Reading a nanobody interface on a DUF4287 domain-containing protein

The surface this nanobody covers on its target, a DUF4287 domain-containing protein, is mostly helical. It takes in a helix near the start of the chain, a loop and the helix that follows it, and the end of the chain, with charged and polar side chains lying among hydrophobic ones.

The target sequence, which may be one domain of the protein, is: MGLSPKEMETAIINNLPAKTGKSINEWFNVLLKENLASNKEMKACLKEKHQVGHFQAQTIVKMYLEQ

The starting nanobody, 126 residues long, is: EVQLVESGGGLVQPGGSLRLSCAASGRIFSLSAMAWFRQAPGQEREFVAGIKWFLGRTLYADSVRGRFTNSRDNSKNTLYLQMNSLRAEDTAVYYCAADYRVPFSELRRPSAYNYWGQGTLVTVSS

Modelled complex:
């Protein structure tokens, strides 16, 4: 059995600086400044404008909305 | 990963005040939340106060609301617990906890946190 959902999310969070150049809290600041209305728009912004990978963008937006 | 060191515990009279500190070091920039828990002899570990890392959203146990204040100093990576109007029932070992994935709905749960300090004893006694 692989990692639990929490363990997978934690691994993604901890690898964000190496993978994307920013910690998850720094990505939250990016999203805050963009002031986007929807989950879909936030993911699209991260993926298209900032070239963040799919799973990284998914985790960032999920965690941002749970703040 | 992240290391937590509590300090500031001691002996204080009822009605007195004490400020606890929790210094965080290591991989701190990805933290999701920090919290204070306490444990009296023979009791389960009890939530006291928690704070989300990004915007500082804070939650308090009902038993301490209005008497205790959570705050943090980002320049020192330190979480503080200001405890006022202390009572005998506040006597406990106080623990600092943190993790990288703690939704606000889980701030109260000890099982949400994998990183813990060693604890600091607070004794409220005449």
């Amino acid at each position: 059995m692989g990692l639990s959902p929490k363990e997978m999310e934690t691994a993604i969070i901890n690898n964000l600086p190496a993978k994307t150049g920013k910690s998850i809290n720094e990505w939250f600041n990016v999203l805050l400044k963009e002031n986007l209305a929807s989950n879909k728009e936030m993911k699209a912004c991260l993926k298209e404008k900032h070239q963040v990978g799919h799973f990284q963008a998914q985790t960032i937006v999920k965690m941002y909305l749970e703040q | 990963e992240v290391q937590l060191v509590e300090s500031g515990g001691g002996l204080v009279q009822p009605g007195g005040s004490l400020r606890l500190s929790c210094a965080a070091s290591g991989r701190i920039f990805s933290l999701s939340a920090m919290a204070w828990f306490r444990q009296a002899p023979g009791q389960e570990r009890e939530f006291v106060a928690g704070i989300k890392w990004f915007l500082g959203r804070t939650l308090y146990a009902d038993s301490v609301r209005g008497r205790f204040t959570n705050s943090r100093d980002n320049s020192k990576n330190t979480l503080y617990l200001q405890m006022n109007s202390l009572r005998a029932e506040d006597t406990a070992v106080y623990y600092c906890a943190a993790d990288y994935r703690v939704p606000f709905s889980e701030l109260r749960r000890p099982s949400a946190y994998n990183y813990w300090g060693q604890g600091t004893l607070v004794t409220v006694s005449s």

Numbering runs sequentially along each chain and follows no antibody scheme. All structures and binding effects here are computed estimates that experiments would have to confirm. Every substitution is in the binder, and each mutant is compared with the working design, the best one so far.

Is F29D good or bad for binding? In CDR1, F29 makes backbone hydrogen bonds to target S23 and N25. The prediction is good, and F29D enters the working design. Aspartate keeps those bonds and also rests against S23. An acidic side chain probably suits this polar spot at the start of a target helix better than an aromatic ring does.

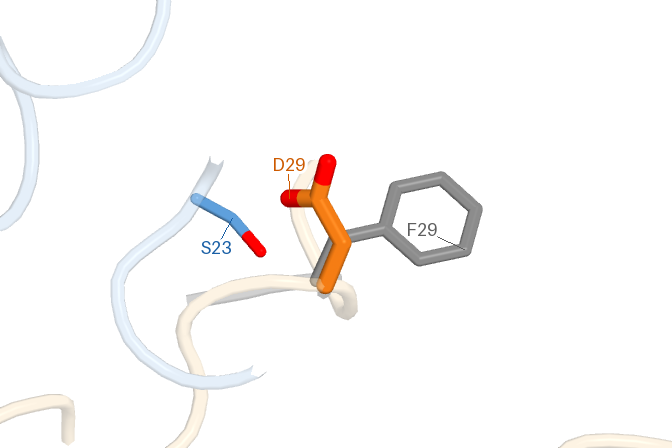
F29D is shown beside target S23, with the old side chain gray, the new one orange and the target blue. Each close-up shows one of several predicted models, with close polar atoms joined by dashes; the text goes by what most predictions agree on, which may be fewer bonds.

Should we expect R27N to leave binding intact or change it? This CDR1 arginine lies against target N14 and hydrogen-bonds to its backbone. Predicted binding stays about the same, so the working design is unchanged. Asparagine also hydrogen-bonds to N14, suggesting that a shorter, neutral side chain can do the job.

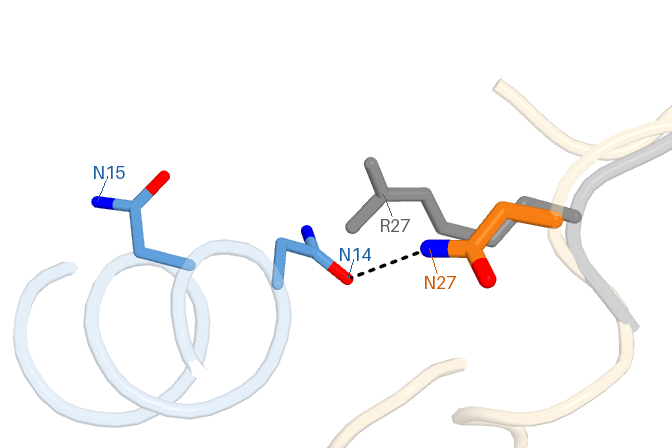
R27N is shown with target N14 and N15.

Is complex formation favoured or disfavoured by L55Q, at a CDR2 leucine that only grazes target L32? Neither, in the model, and the substitution is set aside. Glutamine grazes L32 just as lightly, so the change in polarity probably has little to act on.

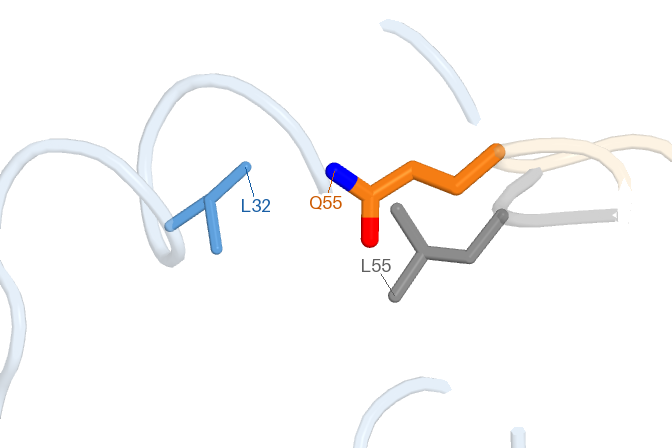
L55Q is shown with target L32.

Do D29N, L31F and Y100R together tend to improve or spoil binding? In CDR1, D29 contacts target S23 and N25, and L31 has a backbone hydrogen bond to N25. In CDR3, Y100 lies on target T10 and N14. The trio is predicted to spoil binding badly and is dropped. The mutant cannot be placed reliably on the target, and no single substitution can be blamed.

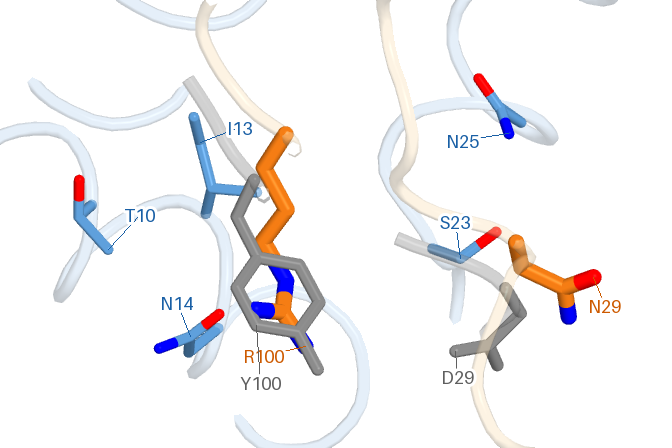
Y100R and D29N are shown with target T10, I13, N14, S23 and N25.

Is W53L good or bad for binding, given that this CDR2 tryptophan only brushes target N25? It is predicted to be bad, and tryptophan stays. Leucine finds no lasting contact, and the backbone hydrogen bonds from binder D29 to target S23 and from binder L31 to target N25 disappear. The large ring may help hold CDR1 in position.

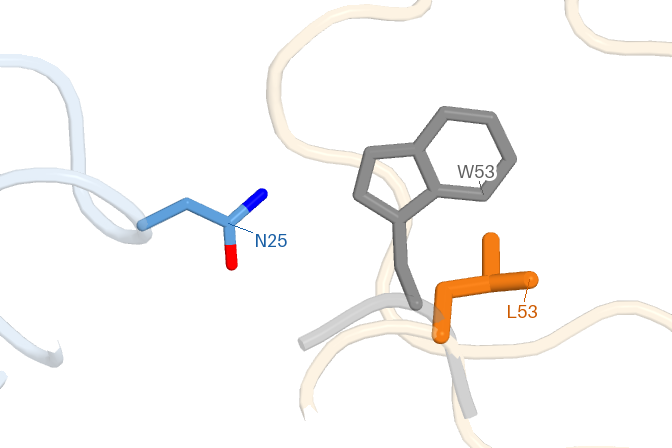
W53L is shown with target N25.

Should D29E leave binding intact or change it? The aspartate sits against target S23, with backbone hydrogen bonds to S23 and N25. Computed binding is essentially intact, and D29 remains. Glutamate makes the same contacts, so this position appears to accept an acidic side chain of either length.

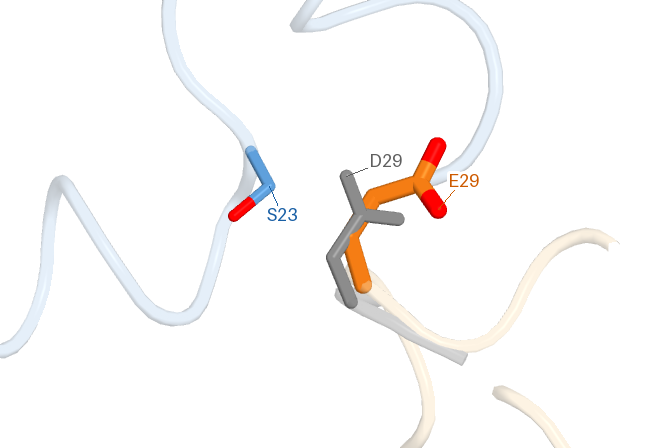
D29E is shown with target S23.

Is complex formation favoured or disfavoured by R27N, R101I and P103K together? Binder R27 contacts target N14. In CDR3, R101 lies against target K6, I13 and M63 and forms salt bridges with E9 and E66, while sitting near the like charge of K62. Binder P103 skims target E66. The model favours the mutant, and all three substitutions are carried forward.

Now N27 hydrogen-bonds to target N14, I101 nestles against target K6, E9, I13 and M63, and K103 leans on target E66. Isoleucine may preserve useful packing while removing repulsion from K62, and lysine may offset the lost salt bridges by bringing positive charge near E66. R27N was neutral alone, which points toward the CDR3 pair, but their contributions cannot be separated.

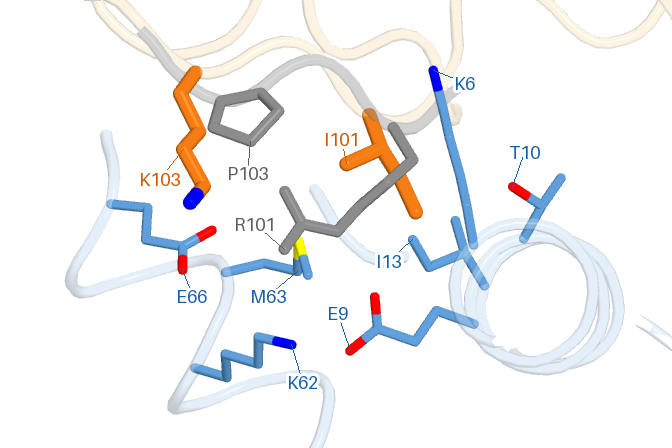
R101I and P103K are shown with target K6, E9, I13, K62, M63 and E66.

Does F104W tend to improve or spoil binding, when this CDR3 phenylalanine has no consistent contact with the target? It seems to do neither in the prediction, and is not kept. Tryptophan makes no consistent contact either, so its extra bulk probably goes unused.

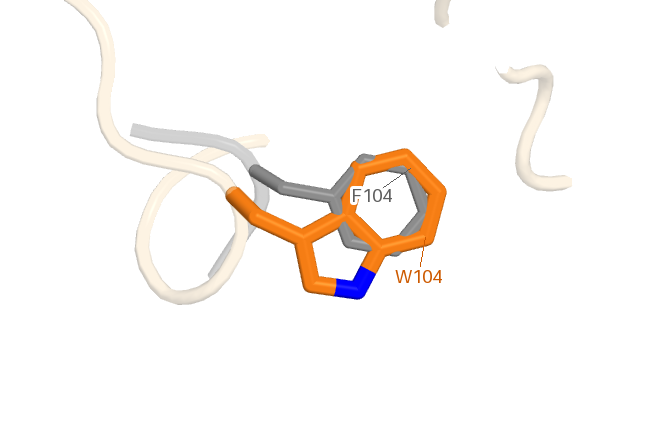
F104W is shown with no target residue close enough to draw.

Is I28T good or bad for binding? This CDR1 isoleucine has no regular partner on the target. The computed effect is neither, and I28 stays. Threonine also lacks a partner, and its similar branching may preserve the shape of the loop.

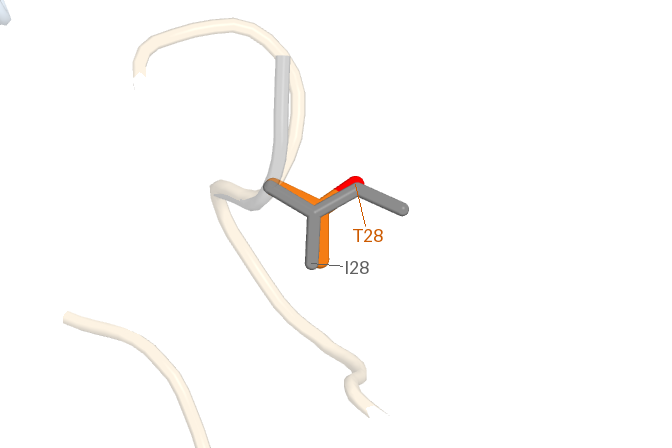
I28T is shown with no target residue near enough to include.

Should we expect L55G to leave binding intact or change it? In the current working design, L55 has no lasting target contact. Predicted binding changes for the better, and glycine is adopted. It makes no lasting contact itself, but binder K52 gains a hydrogen bond to target Q67, while binder F54 and R57 lose their contacts with Q67. Since glutamine here made little difference, the backbone freedom of glycine may be what lets CDR2 settle differently.

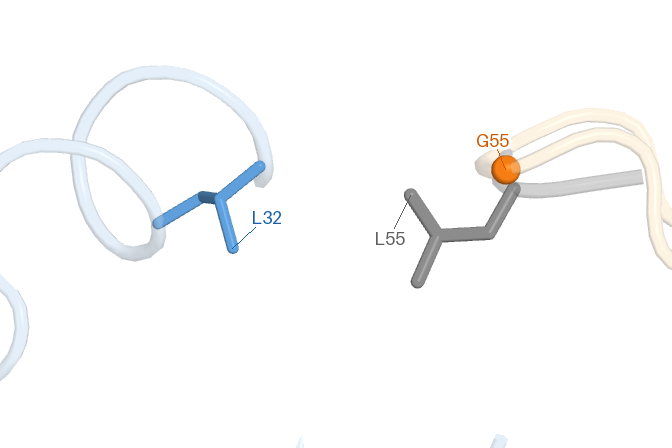
L55G is shown with target L32.

Is complex formation favoured or disfavoured by F104E, now that F104 lightly touches target Q67? It is disfavoured in the model, and phenylalanine stays. Glutamate still brushes Q67, but the hydrogen bond from binder K52 to Q67 is lost. A negative charge may be unwelcome near target E66, or may draw K52 away.

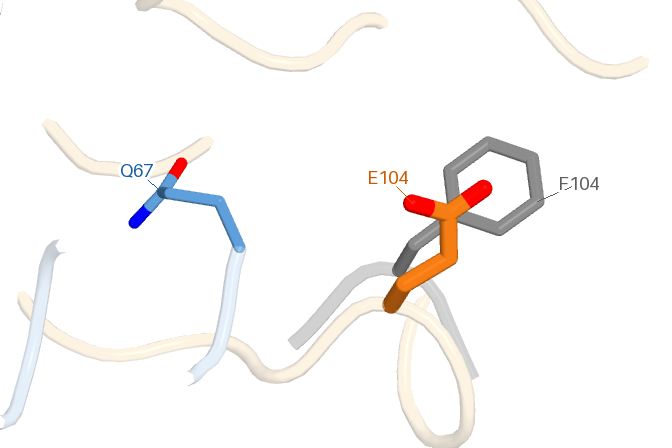
F104E is shown with target Q67.

Would L31D tend to improve or spoil binding? The leucine makes a backbone hydrogen bond to target N25. The substitution is predicted to spoil binding severely and is discarded. No dependable bound arrangement emerges, so we can only infer that a charged group fits poorly where the hydrophobic leucine sat.

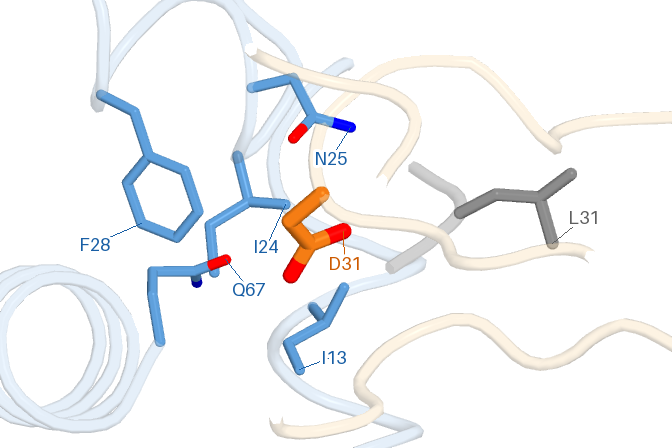
L31D is laid onto the earlier design's pose, with target I13, I24, N25, F28 and Q67.

Is L31I good or bad for binding, at that same leucine bonded to target N25? The prediction is very bad, and leucine stays. Isoleucine keeps the backbone hydrogen bond, so the contacts do not explain the loss. Branching closer to the backbone may strain CDR1, which would mean that shape matters here as well as hydrophobicity.

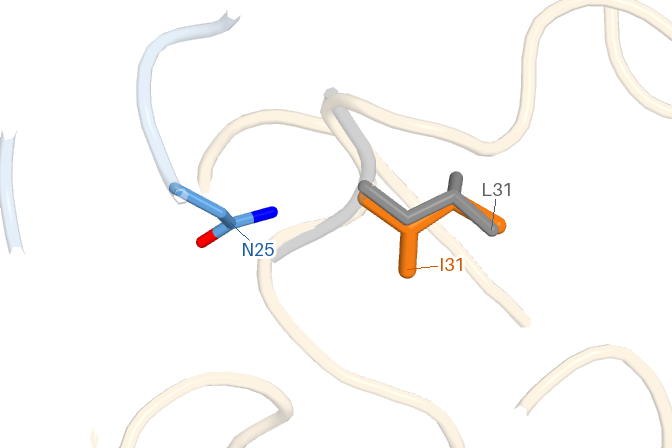
L31I is shown with target N25.

Should L31I, Y100D and F104L together leave binding intact or change it? Binder L31 bonds to target N25, Y100 covers target T10 and N14, and F104 grazes target Q67. Predicted binding changes greatly for the worse, and none is kept. The model finds no trustworthy placement. L31I could account for this alone, so we learn little about the other two.

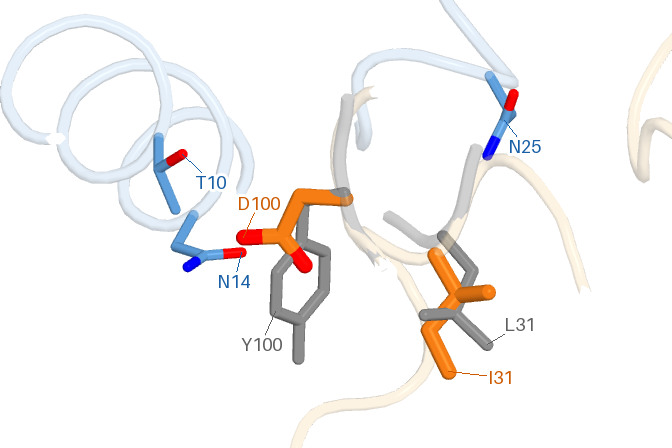
Y100D and L31I are laid onto the earlier design's pose, with target T10, N14 and N25.

Is complex formation favoured or disfavoured by S30M? This CDR1 serine lightly touches target I13, N14, S23, I24 and N25. Formation is strongly disfavoured in the model, and serine stays. Methionine presses against target I13, N14, P17, S23 and I24, but binder D29 loses its backbone hydrogen bond to S23. The longer side chain probably wedges the loop out of position despite the added packing.

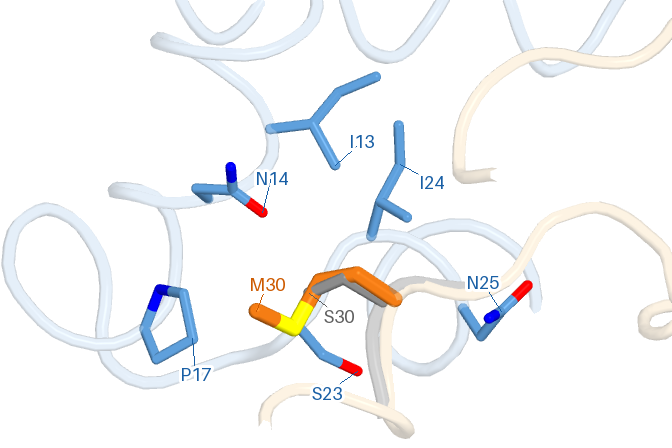
S30M is shown with target I13, N14, P17, S23, I24 and N25.

Do S30W, L31S and Y100L tend to improve or spoil binding? They replace the serine that skims target I13, N14 and S23 to N25, the leucine bonded to target N25, and the tyrosine on target T10 and N14. They are expected to spoil it badly and are dropped. No reliable complex is available to inspect. Crowding at position 30 and loss of the leucine are both plausible causes.

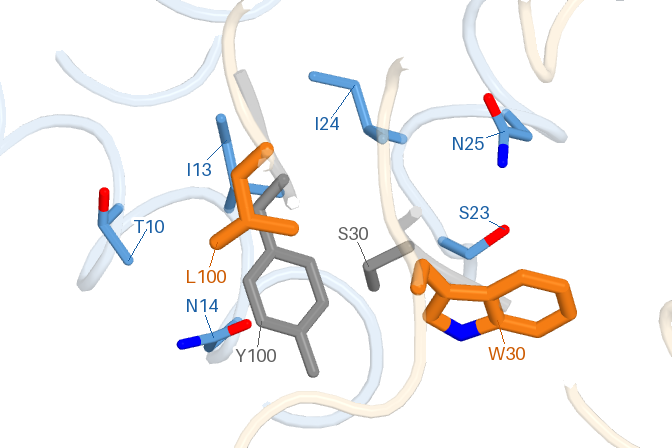
S30W and Y100L are shown with target T10, I13, N14, S23, I24 and N25.

Are S30P, Y100R and I101A good or bad for binding? Binder S30 and Y100 flank target N14, while I101 fits against target K6, E9, I13 and M63. Together they are predicted to be very bad, and the working design stands. The mutant's position on the target is uncertain. Proline may distort CDR1 and the other two may sacrifice packing, but these effects are not isolated.

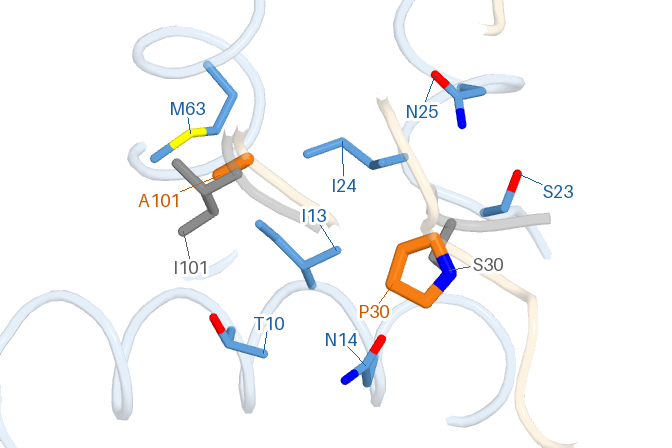
I101A and S30P are laid onto the earlier design's pose, with target T10, I13, N14, S23, I24, N25 and M63.

Should we expect D29Y, I101V and F104Y to leave binding intact or change it? Binder D29 has backbone bonds to target S23 and N25, I101 meets target K6, E9, I13 and M63, and F104 brushes target Q67. Computed binding changes for the worse, and the set is not adopted.

Y29 keeps the backbone bonds, Y104 grazes target E66 and Q67, and binder R57 regains its bond to the Q67 backbone. V101 adds a backbone hydrogen bond to target K6 but packs against only K6 and M63. Reduced packing there, or loss of the acid at position 29, may outweigh the new bonds.

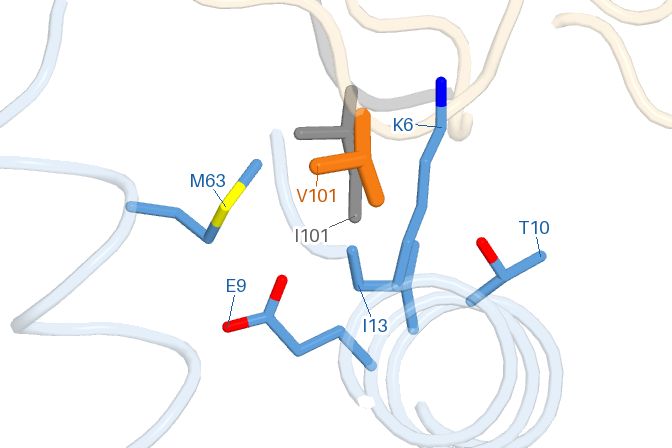
I101V is shown with target K6, E9, T10, I13 and M63.

Is complex formation favoured or disfavoured by L31H, at the leucine with a backbone bond to target N25? The prediction strongly disfavours it, and leucine remains. No convincing bound arrangement is found. Like aspartate and isoleucine, histidine probably cannot reproduce leucine's particular fit.

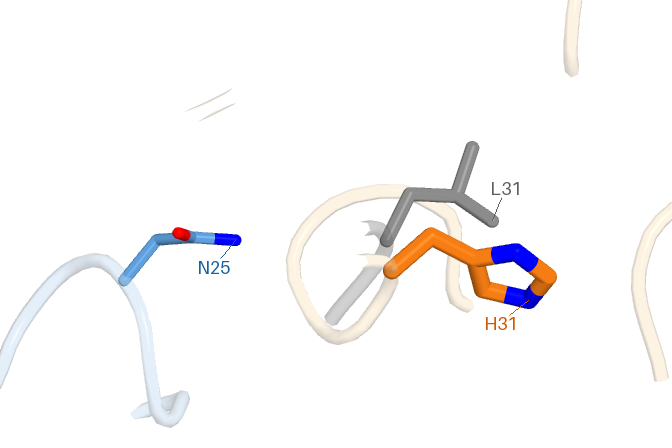
L31H is shown with target N25.

The best design overall carries R27N, F29D, L55G, R101I and P103K. It is predicted to bind far better than the starting nanobody, and its interface is modelled with confidence.

Its sequence is: EVQLVESGGGLVQPGGSLRLSCAASGNIDSLSAMAWFRQAPGQEREFVAGIKWFGGRTLYADSVRGRFTNSRDNSKNTLYLQMNSLRAEDTAVYYCAADYIVKFSELRRPSAYNYWGQGTLVTVSS

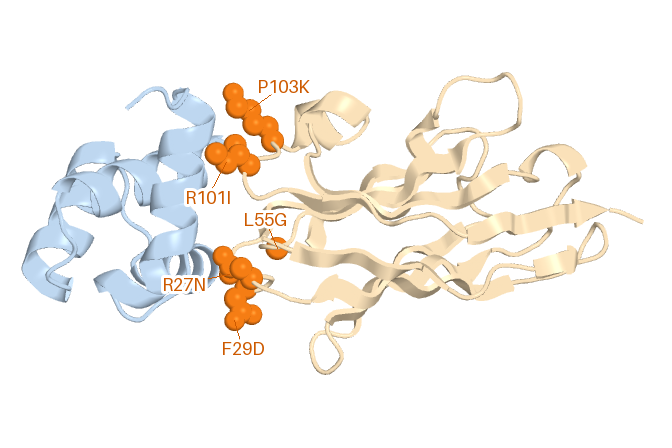
The whole final complex is shown with the target pale blue, the binder pale orange and the side chains that differ from the start as orange spheres.

What does this target want from a binder? The predictions favour a CDR1 that keeps its backbone hydrogen bonds to target S23 and N25, with an acidic residue at position 29, a small serine at 30 and leucine at 31. Asparagine or arginine at 27 can hydrogen-bond to target N14. In CDR2, they favour K52 bonding to target Q67, tryptophan at 53, the aromatic F54 against target F28, N29, L32 and Y64, and glycine at 55.

In CDR3, the favoured design pairs D99 with target K6 in a salt bridge, lays Y100 on target T10 and N14, fits the hydrophobic I101 against target K6, E9, I13 and M63, and places K103 by target E66. Binder K52, F54 and D99 are never varied, and positions 100, 101 and 103 change only in combinations, so their individual needs are less certain. The predictions argue against bulk at position 30, replacing L31 even with its isomer, shrinking W53 to leucine, and putting glutamate at 104.